Side-chain preferences of a minibinder against a Streptomyces protease

One arginine stands out on the target, the nickel-type superoxide dismutase maturation protease of Streptomyces. Flanked on its strand by a leucine and a proline, it places a positive charge in a largely hydrophobic site. All structures here are computed, and every statement about binding rests on those models rather than on measurement.

Target sequence: MVDRARQGGQFGLAEVSGPSMVPTLLHGDRLVVRYGAPVRPGAVVVLRHPFQQDLLVVKRAVERRPGGWWVLGDNPYNATGDSTDYGTVPEELVLATAVLRLRPPPAGQRSLRARLSWAVSALRPLRADSSASSRLRAR

Starting minibinder, 83 residues: DINYLKKVLKYFIKFTKKNKKEFKKYKKHLKKELKKAEKKIEDEEGDEEENKFFAYELKLKIKDIDNIDEHVDFYKDLLKKLN

Modelled complex:
Amino acid sequence: MVDRARQGGQFGLAEVSGPSMVPTLLHGDRLVVRYGAPVRPGAVVVLRHPFQQDLLVVKRAVERRPGGWWVLGDNPYNATGDSTDYGTVPEELVLATAVLRLRPPPAGQRSLRARLSWAVSALRPLRADSSASSRLRAR
Amino acid sequence: DINYLKKVLKYFIKFTKKNKKEFKKYKKHLKKELKKAEKKIEDEEGDEEENKFFAYELKLKIKDIDNIDEHVDFYKDLLKKLN
């Protein structure tokens, strides 16, 4: 669930809440989002919940369907709040594409090894990955 | 906050460039840890879900290191677009 996605200009910053995108996104992760960007299969998107107009959610746009996108959470053990519940999401409700994930540092980051570990995991470009859902579910 | 994002991006571009050899060493360490995690999954040791999540995160970190120049280019491009 995205706490605040709206910013001036083309880019915004949002915070991830809840488990539906685990392991791709964890609670507390921040997202750099781009409004108006073309949505591609496998992109992580911010969308307006079709039945709760003020609610913004983060899902993966896994398949284009007539009139919009079939979206799924990446967490196979949390299959609610996506297209399995509300069907195809109209294109106008898909507001932004998430392009980068920011993760806060763990406590006690002191050694070079720990700084390298944090740096590798702190920023991750979010590319359209049409196979991510299949890989996670095959486990 | 866009200014915060700019600071974070600049930091990681600089840190990554300065420490490329250390990232290669860290990748070797991650590959060893991944083999251990995969052995635990094969032998059905411990919690299967936790071990699979741990292995998945290791694979992503290794991939991030393999693509580090591409990621730096992405961060530089993003900085340009934020201005």

That arginine is R124. The binder's first helix lies mainly along the target helix spanning R113 to V120, while its second crosses R124, neighbouring strands and the loops bearing P23 and Y77. Changes always refer to the binder. Each mutant is compared with the parent sequence, the best design so far, and replaces it only if predicted binding improves.

The first mutant combines H29K and E57L, and computed binding goes down. In the parent sequence, first-helix H29 rests against target R113 and second-helix E57 forms a salt bridge with target R124. The mutant cannot be placed reliably, so its contacts are unknown. Charge repulsion from the lysine and loss of the salt bridge are both plausible causes.

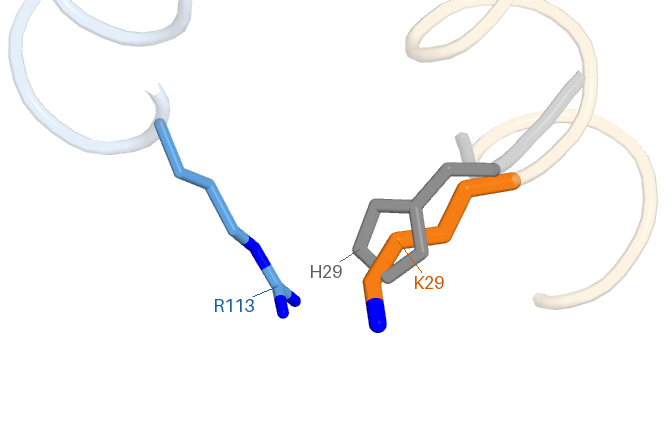
H29K beside target R113, with the old side chain in gray, the new one in orange and target residues in blue. These views use one predicted model apiece and draw its polar contacts as dashes; the text goes by what most predictions agree on, which may be fewer bonds.

Y11Q, in the first helix, is predicted to be neutral. The tyrosine lies against target W118, whereas glutamine finds no lasting partner, so this aromatic contact appears dispensable.

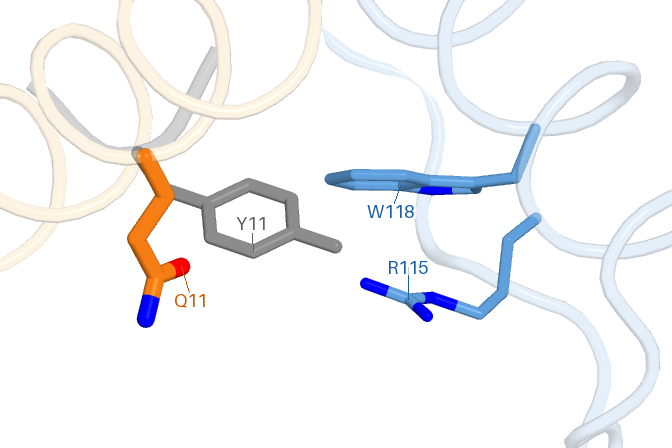
Y11Q with target R115 and W118.

With D1S and Y75F, predicted binding is improved, and both are carried forward. The terminal residue only grazes the target before and after. On the second helix, F75 keeps the tyrosine's contacts with target L100, L123 and P125. Removing a hydroxyl may suit this nonpolar pocket, although the two changes cannot be separated.

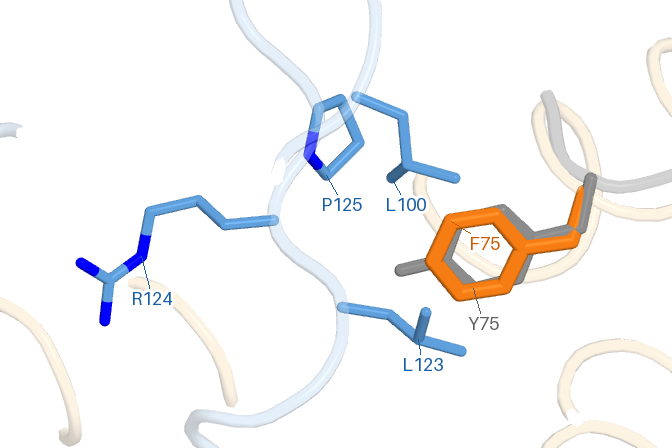
Y75F with target L100, L123, R124 and P125.

N19W with E49Y leaves predicted binding unchanged. The first-helix tryptophan makes fuller contact with target L112 than asparagine does. On the second helix, E49 has a hydrogen bond to target Y77 and a salt bridge with R139, which tyrosine exchanges for packing against Y77. Gains and losses may cancel.

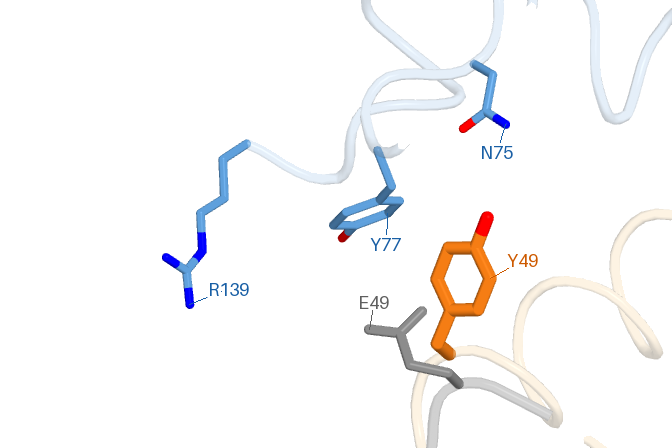
E49Y with target N75, Y77 and R139.

The first-helix pair I2L and Y11E is predicted to be neutral. Leucine, like isoleucine, only brushes target L13, and it also skims F11. Glutamate gives up the contact with target W118, again suggesting that position 11 needs no ring.

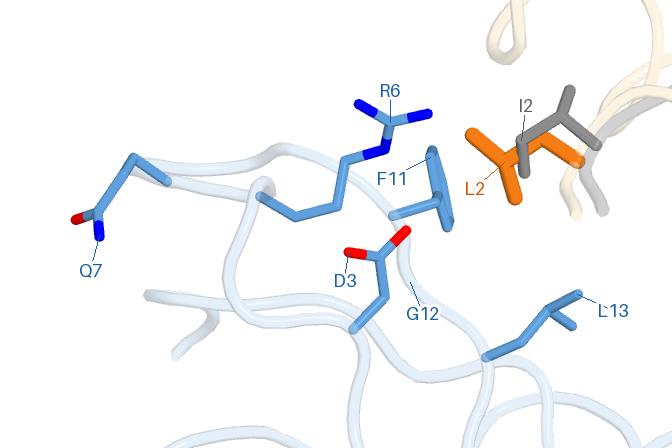
I2L with target residues including F11, G12 and L13.

For K52V and Y56W, on the second helix, computed binding holds level. Lysine has no persistent partner, and valine just reaches target R139. Tryptophan keeps the tyrosine's contacts with target P23 and L136 and adds R135, so a larger ring fits without evident benefit.

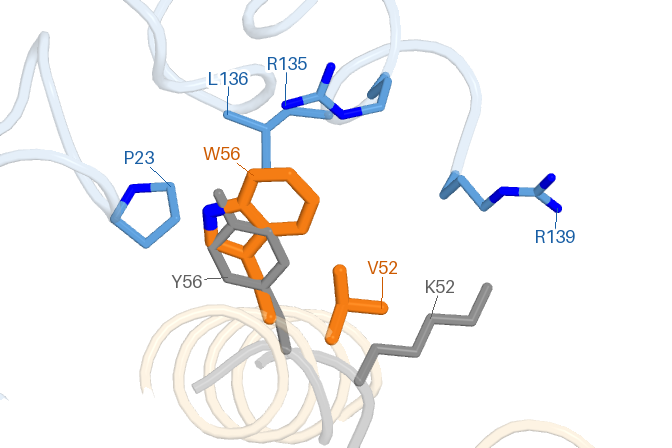
Y56W and K52V with target P23, R135, L136 and R139.

I2Q with L5F is predicted to be deleterious. Position 2 stays marginal, while phenylalanine extends the leucine's contact with target V32 to L13 and L102. The contacts do not explain the decline, though a rigid ring may fit poorly between the first helix and these strands.

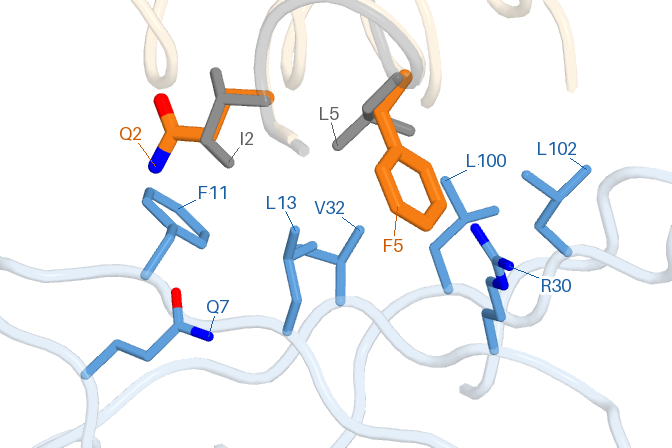
L5F and I2Q with target residues including L13, V32 and L102.

When F23L and I65V are combined, predicted binding is unchanged. First-helix F23 spans target L116, A119 and V120, whereas leucine reaches only L116. Second-helix V65 retains the isoleucine's contact with V120. This patch seems to tolerate smaller hydrophobic side chains.

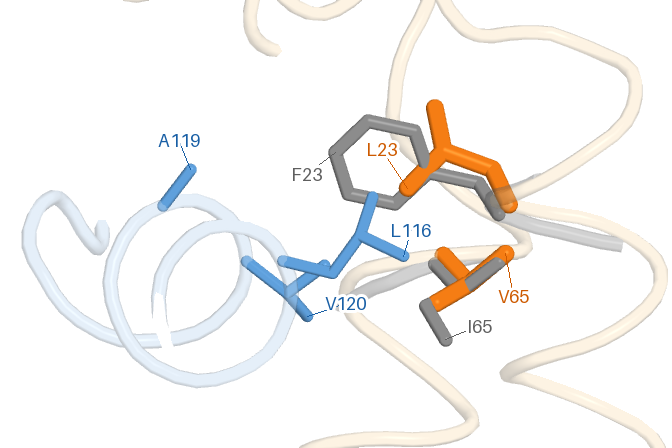
F23L and I65V with target L116, A119 and V120.

The predicted effect of F15N with H71I is negative. First-helix F15 covers target L112, R115, L116 and A119, but asparagine only skims the last two. On the second helix, isoleucine preserves the histidine's contact with target P125. The likelier cause is therefore the small polar residue leaving a hydrophobic surface uncovered.

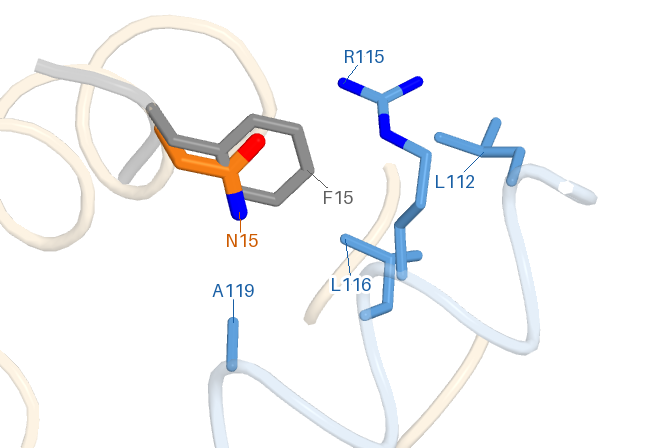
F15N with target L112, R115, L116 and A119.

K81Y, near the end of the second helix, makes computed binding go down. Both side chains lie against target F11, and tyrosine removes a positive charge close to target R34. That relief might be expected to help, so the local contacts leave the result unexplained.

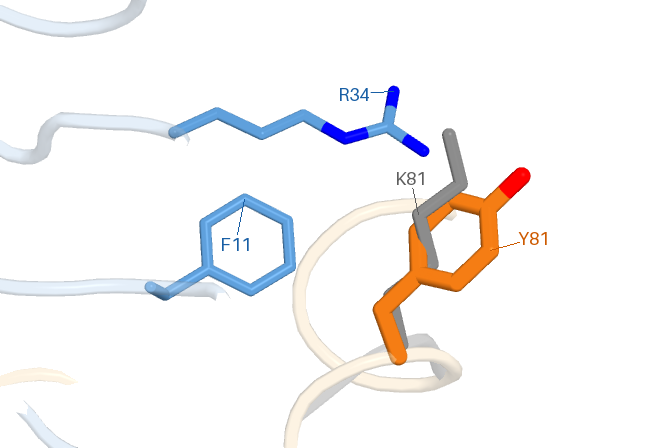
K81Y with target F11 and R34.

E48K with E49L is predicted to be beneficial, and both enter the parent sequence. Position 48, on the second helix, has no stable partner in either form. L49 trades the glutamate's bonds to target Y77 and R139 for nonpolar contact with Y77. Binder F53 also gains target V22 and P76, and binder E57 regains a salt bridge with R124. Better seating of the helix may matter more than the lost bonds.

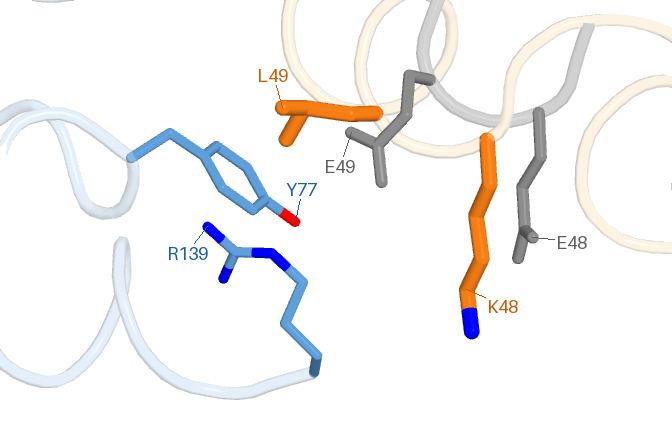
E49L and E48K with target Y77 and R139.

Predicted binding is unchanged by Y4R and L5I in the first helix. Arginine loses the tyrosine's faint contact with target L102, and isoleucine keeps target V32 while adding L13 and L102. As with L5F, wider contact here comes without a gain.

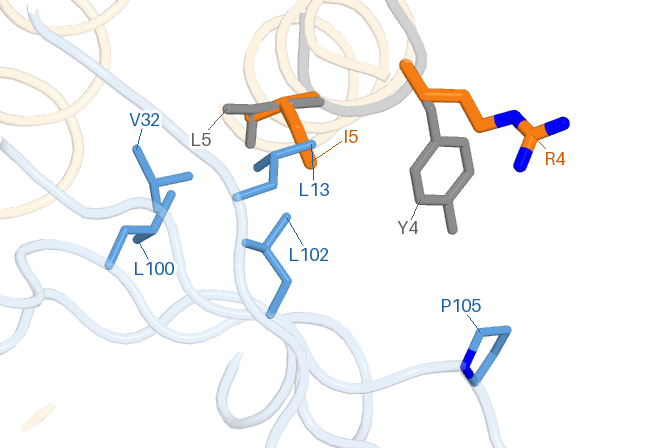
L5I and Y4R with target residues including L13, V32 and L102.

With F15L and K52E, predicted binding is reduced. Leucine holds target R115 and L116 but loses the phenylalanine's reach to L112 and A119. Position 52 exchanges a slight contact with target R139 for one with Y77. Together with F15N, this suggests that position 15 benefits from a broad ring, though neither change is tested alone.

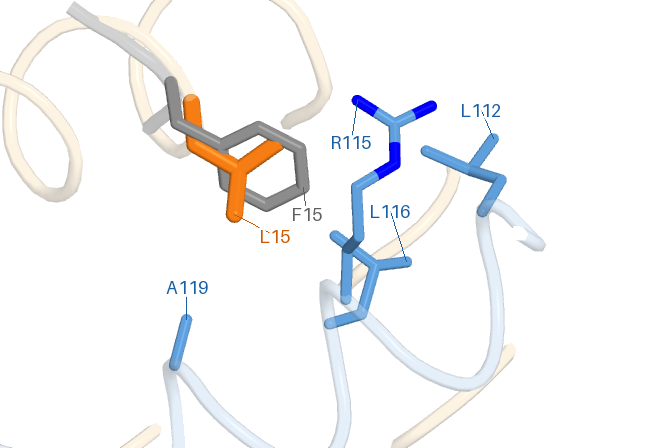
F15L with target L112, R115, L116 and A119.

E22N leaves computed binding about where it was. The first-helix glutamate touches target L112 and L116, and the shorter asparagine keeps only L116. Neither the charge nor the extra reach appears necessary.

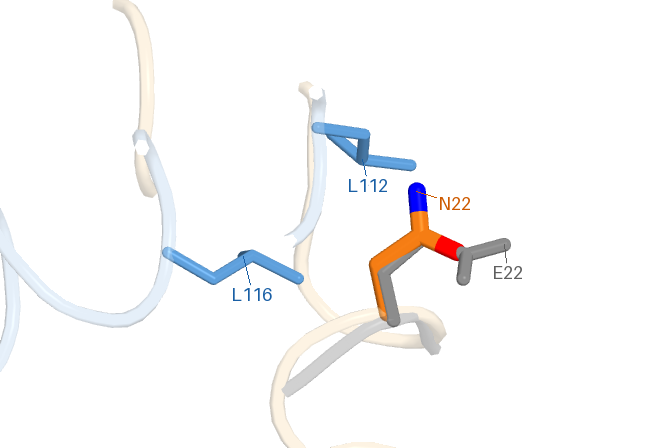
E22N with target L112 and L116.

For L49Q with L60W, the predicted effect is positive, and both are retained. Glutamine stays against target Y77, and second-helix W60 takes over the leucine's contact with target R124. A broad indole suits an arginine, and may offer a cation–π interaction. Binder Y56 and K61 also gain hydrogen bonds to target T24 and S117, respectively. Neither change can be credited alone.

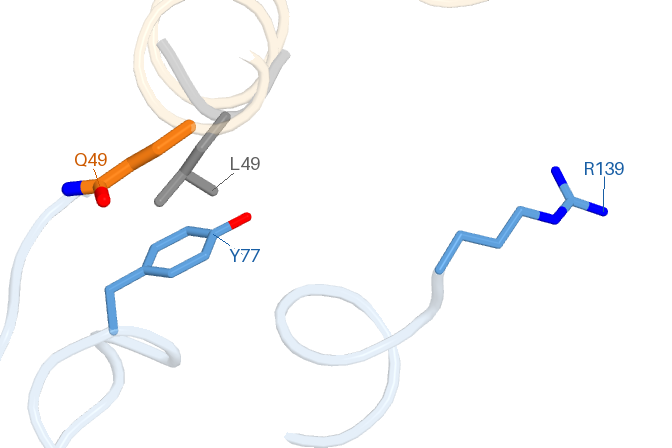
L49Q with target Y77 and R139.

On introducing Y26D, computed binding goes up, and the mutant becomes the parent sequence. The first-helix tyrosine lies across target R113, L116 and S117, with a hydrogen bond to S117. Aspartate replaces all of this with a salt bridge to R113. Nearby, binder F12 gains target W118 and A122, while F15 loses R115 and L116. Charge pairing, perhaps helped by this repacking, appears more valuable here than bulk.

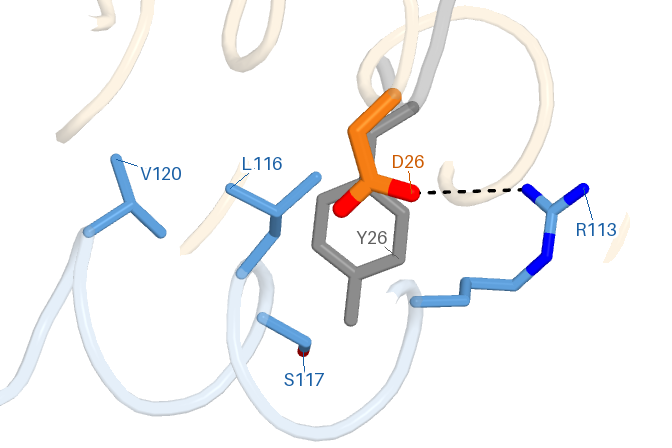
Y26D with target R113, L116, S117 and V120.

D26T with E57K is predicted to be deleterious. Threonine loses the salt bridge to target R113 and only grazes L116 and S117. E57 pairs with target R103 and R124, whereas lysine brings a like charge and merely brushes target L26. Either loss of charge pairing could account for the decline.

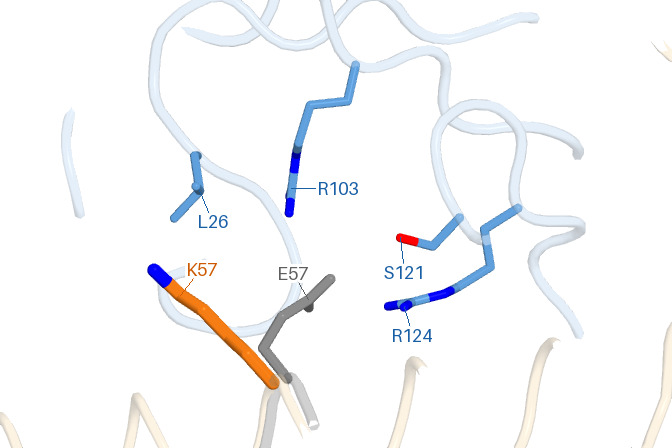
E57K with target L26, R103, S121 and R124.

Y56F and L82V, on the second helix, leave predicted binding unchanged. Phenylalanine keeps target P23 and L136 but cannot form the hydrogen bond to T24, which suggests that the hydroxyl is optional. Valine, like leucine, contacts target F11.

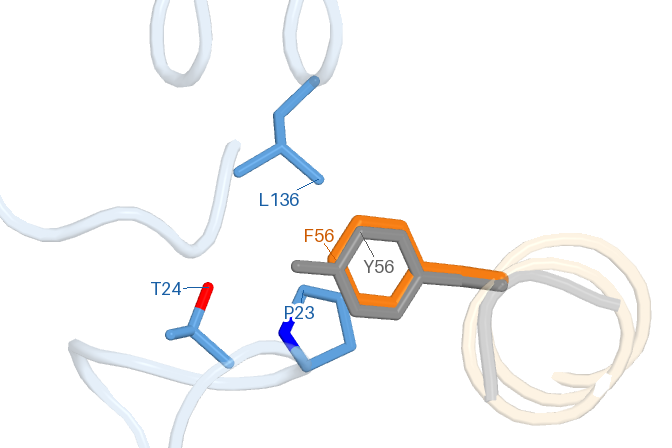
Y56F with target P23, T24 and L136.

Y4K with F53V is predicted to be neutral. Lysine drops the tyrosine's glancing contact with target R30. F53 spreads across target V22, P23, P76 and Y77, whereas valine keeps only P23. The contacts do not reveal why so large a loss is tolerated.

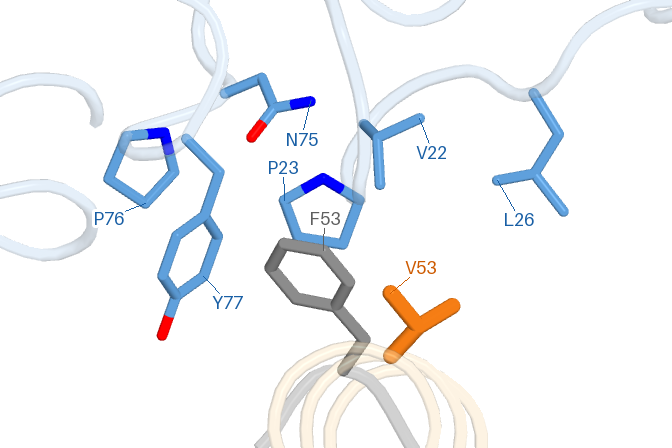
F53V with target residues including V22, P23, P76 and Y77.

The best design is the one produced by Y26D. Relative to the start it carries D1S, Y26D, E48K, E49Q, L60W and Y75F. Its predicted binding is far stronger, and its interface is modelled with confidence.

Final sequence: SINYLKKVLKYFIKFTKKNKKEFKKDKKHLKKELKKAEKKIEDEEGDKQENKFFAYELKWKIKDIDNIDEHVDFFKDLLKKLN

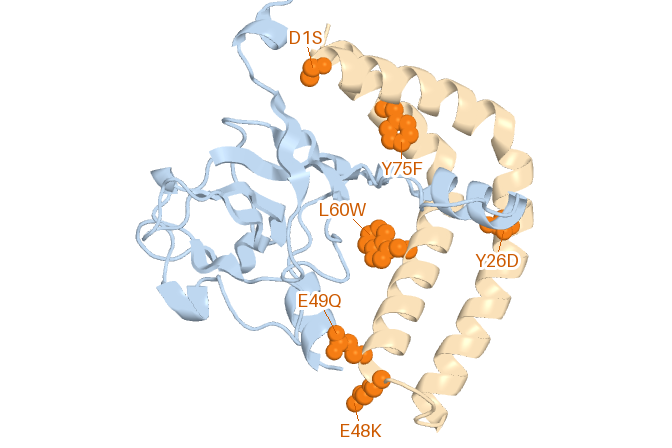
The final complex, with the target in pale blue, the binder in pale orange and side chains that differ from the start as orange spheres.

Against this target, the predictions favor acidic side chains facing the arginines, with hydrophobic packing around them. Aspartate at binder position 26, opposite target R113, has the most direct support. Binder E57 pairs with target R103 and R124, and D64 and W60 also engage R124. The favored designs place binder F75 against target L123 and P125, with F74 alongside, and keep F12 and F15 on the target helix. Position 49 accepts uncharged side chains beside target Y77, and position 56 accepts any of the aromatic rings tried beside target P23. Binder positions 4, 11 and 22 appear permissive, and 23, 53, 65 and 82 tolerate smaller hydrophobic residues.

The predictions disfavor tyrosine at binder position 81. From paired changes, they also caution against removing the acids at 26 and 57, placing lysine at 29, shrinking F15 or putting phenylalanine at 5. Added contact alone is a poor guide to predicted binding at this site.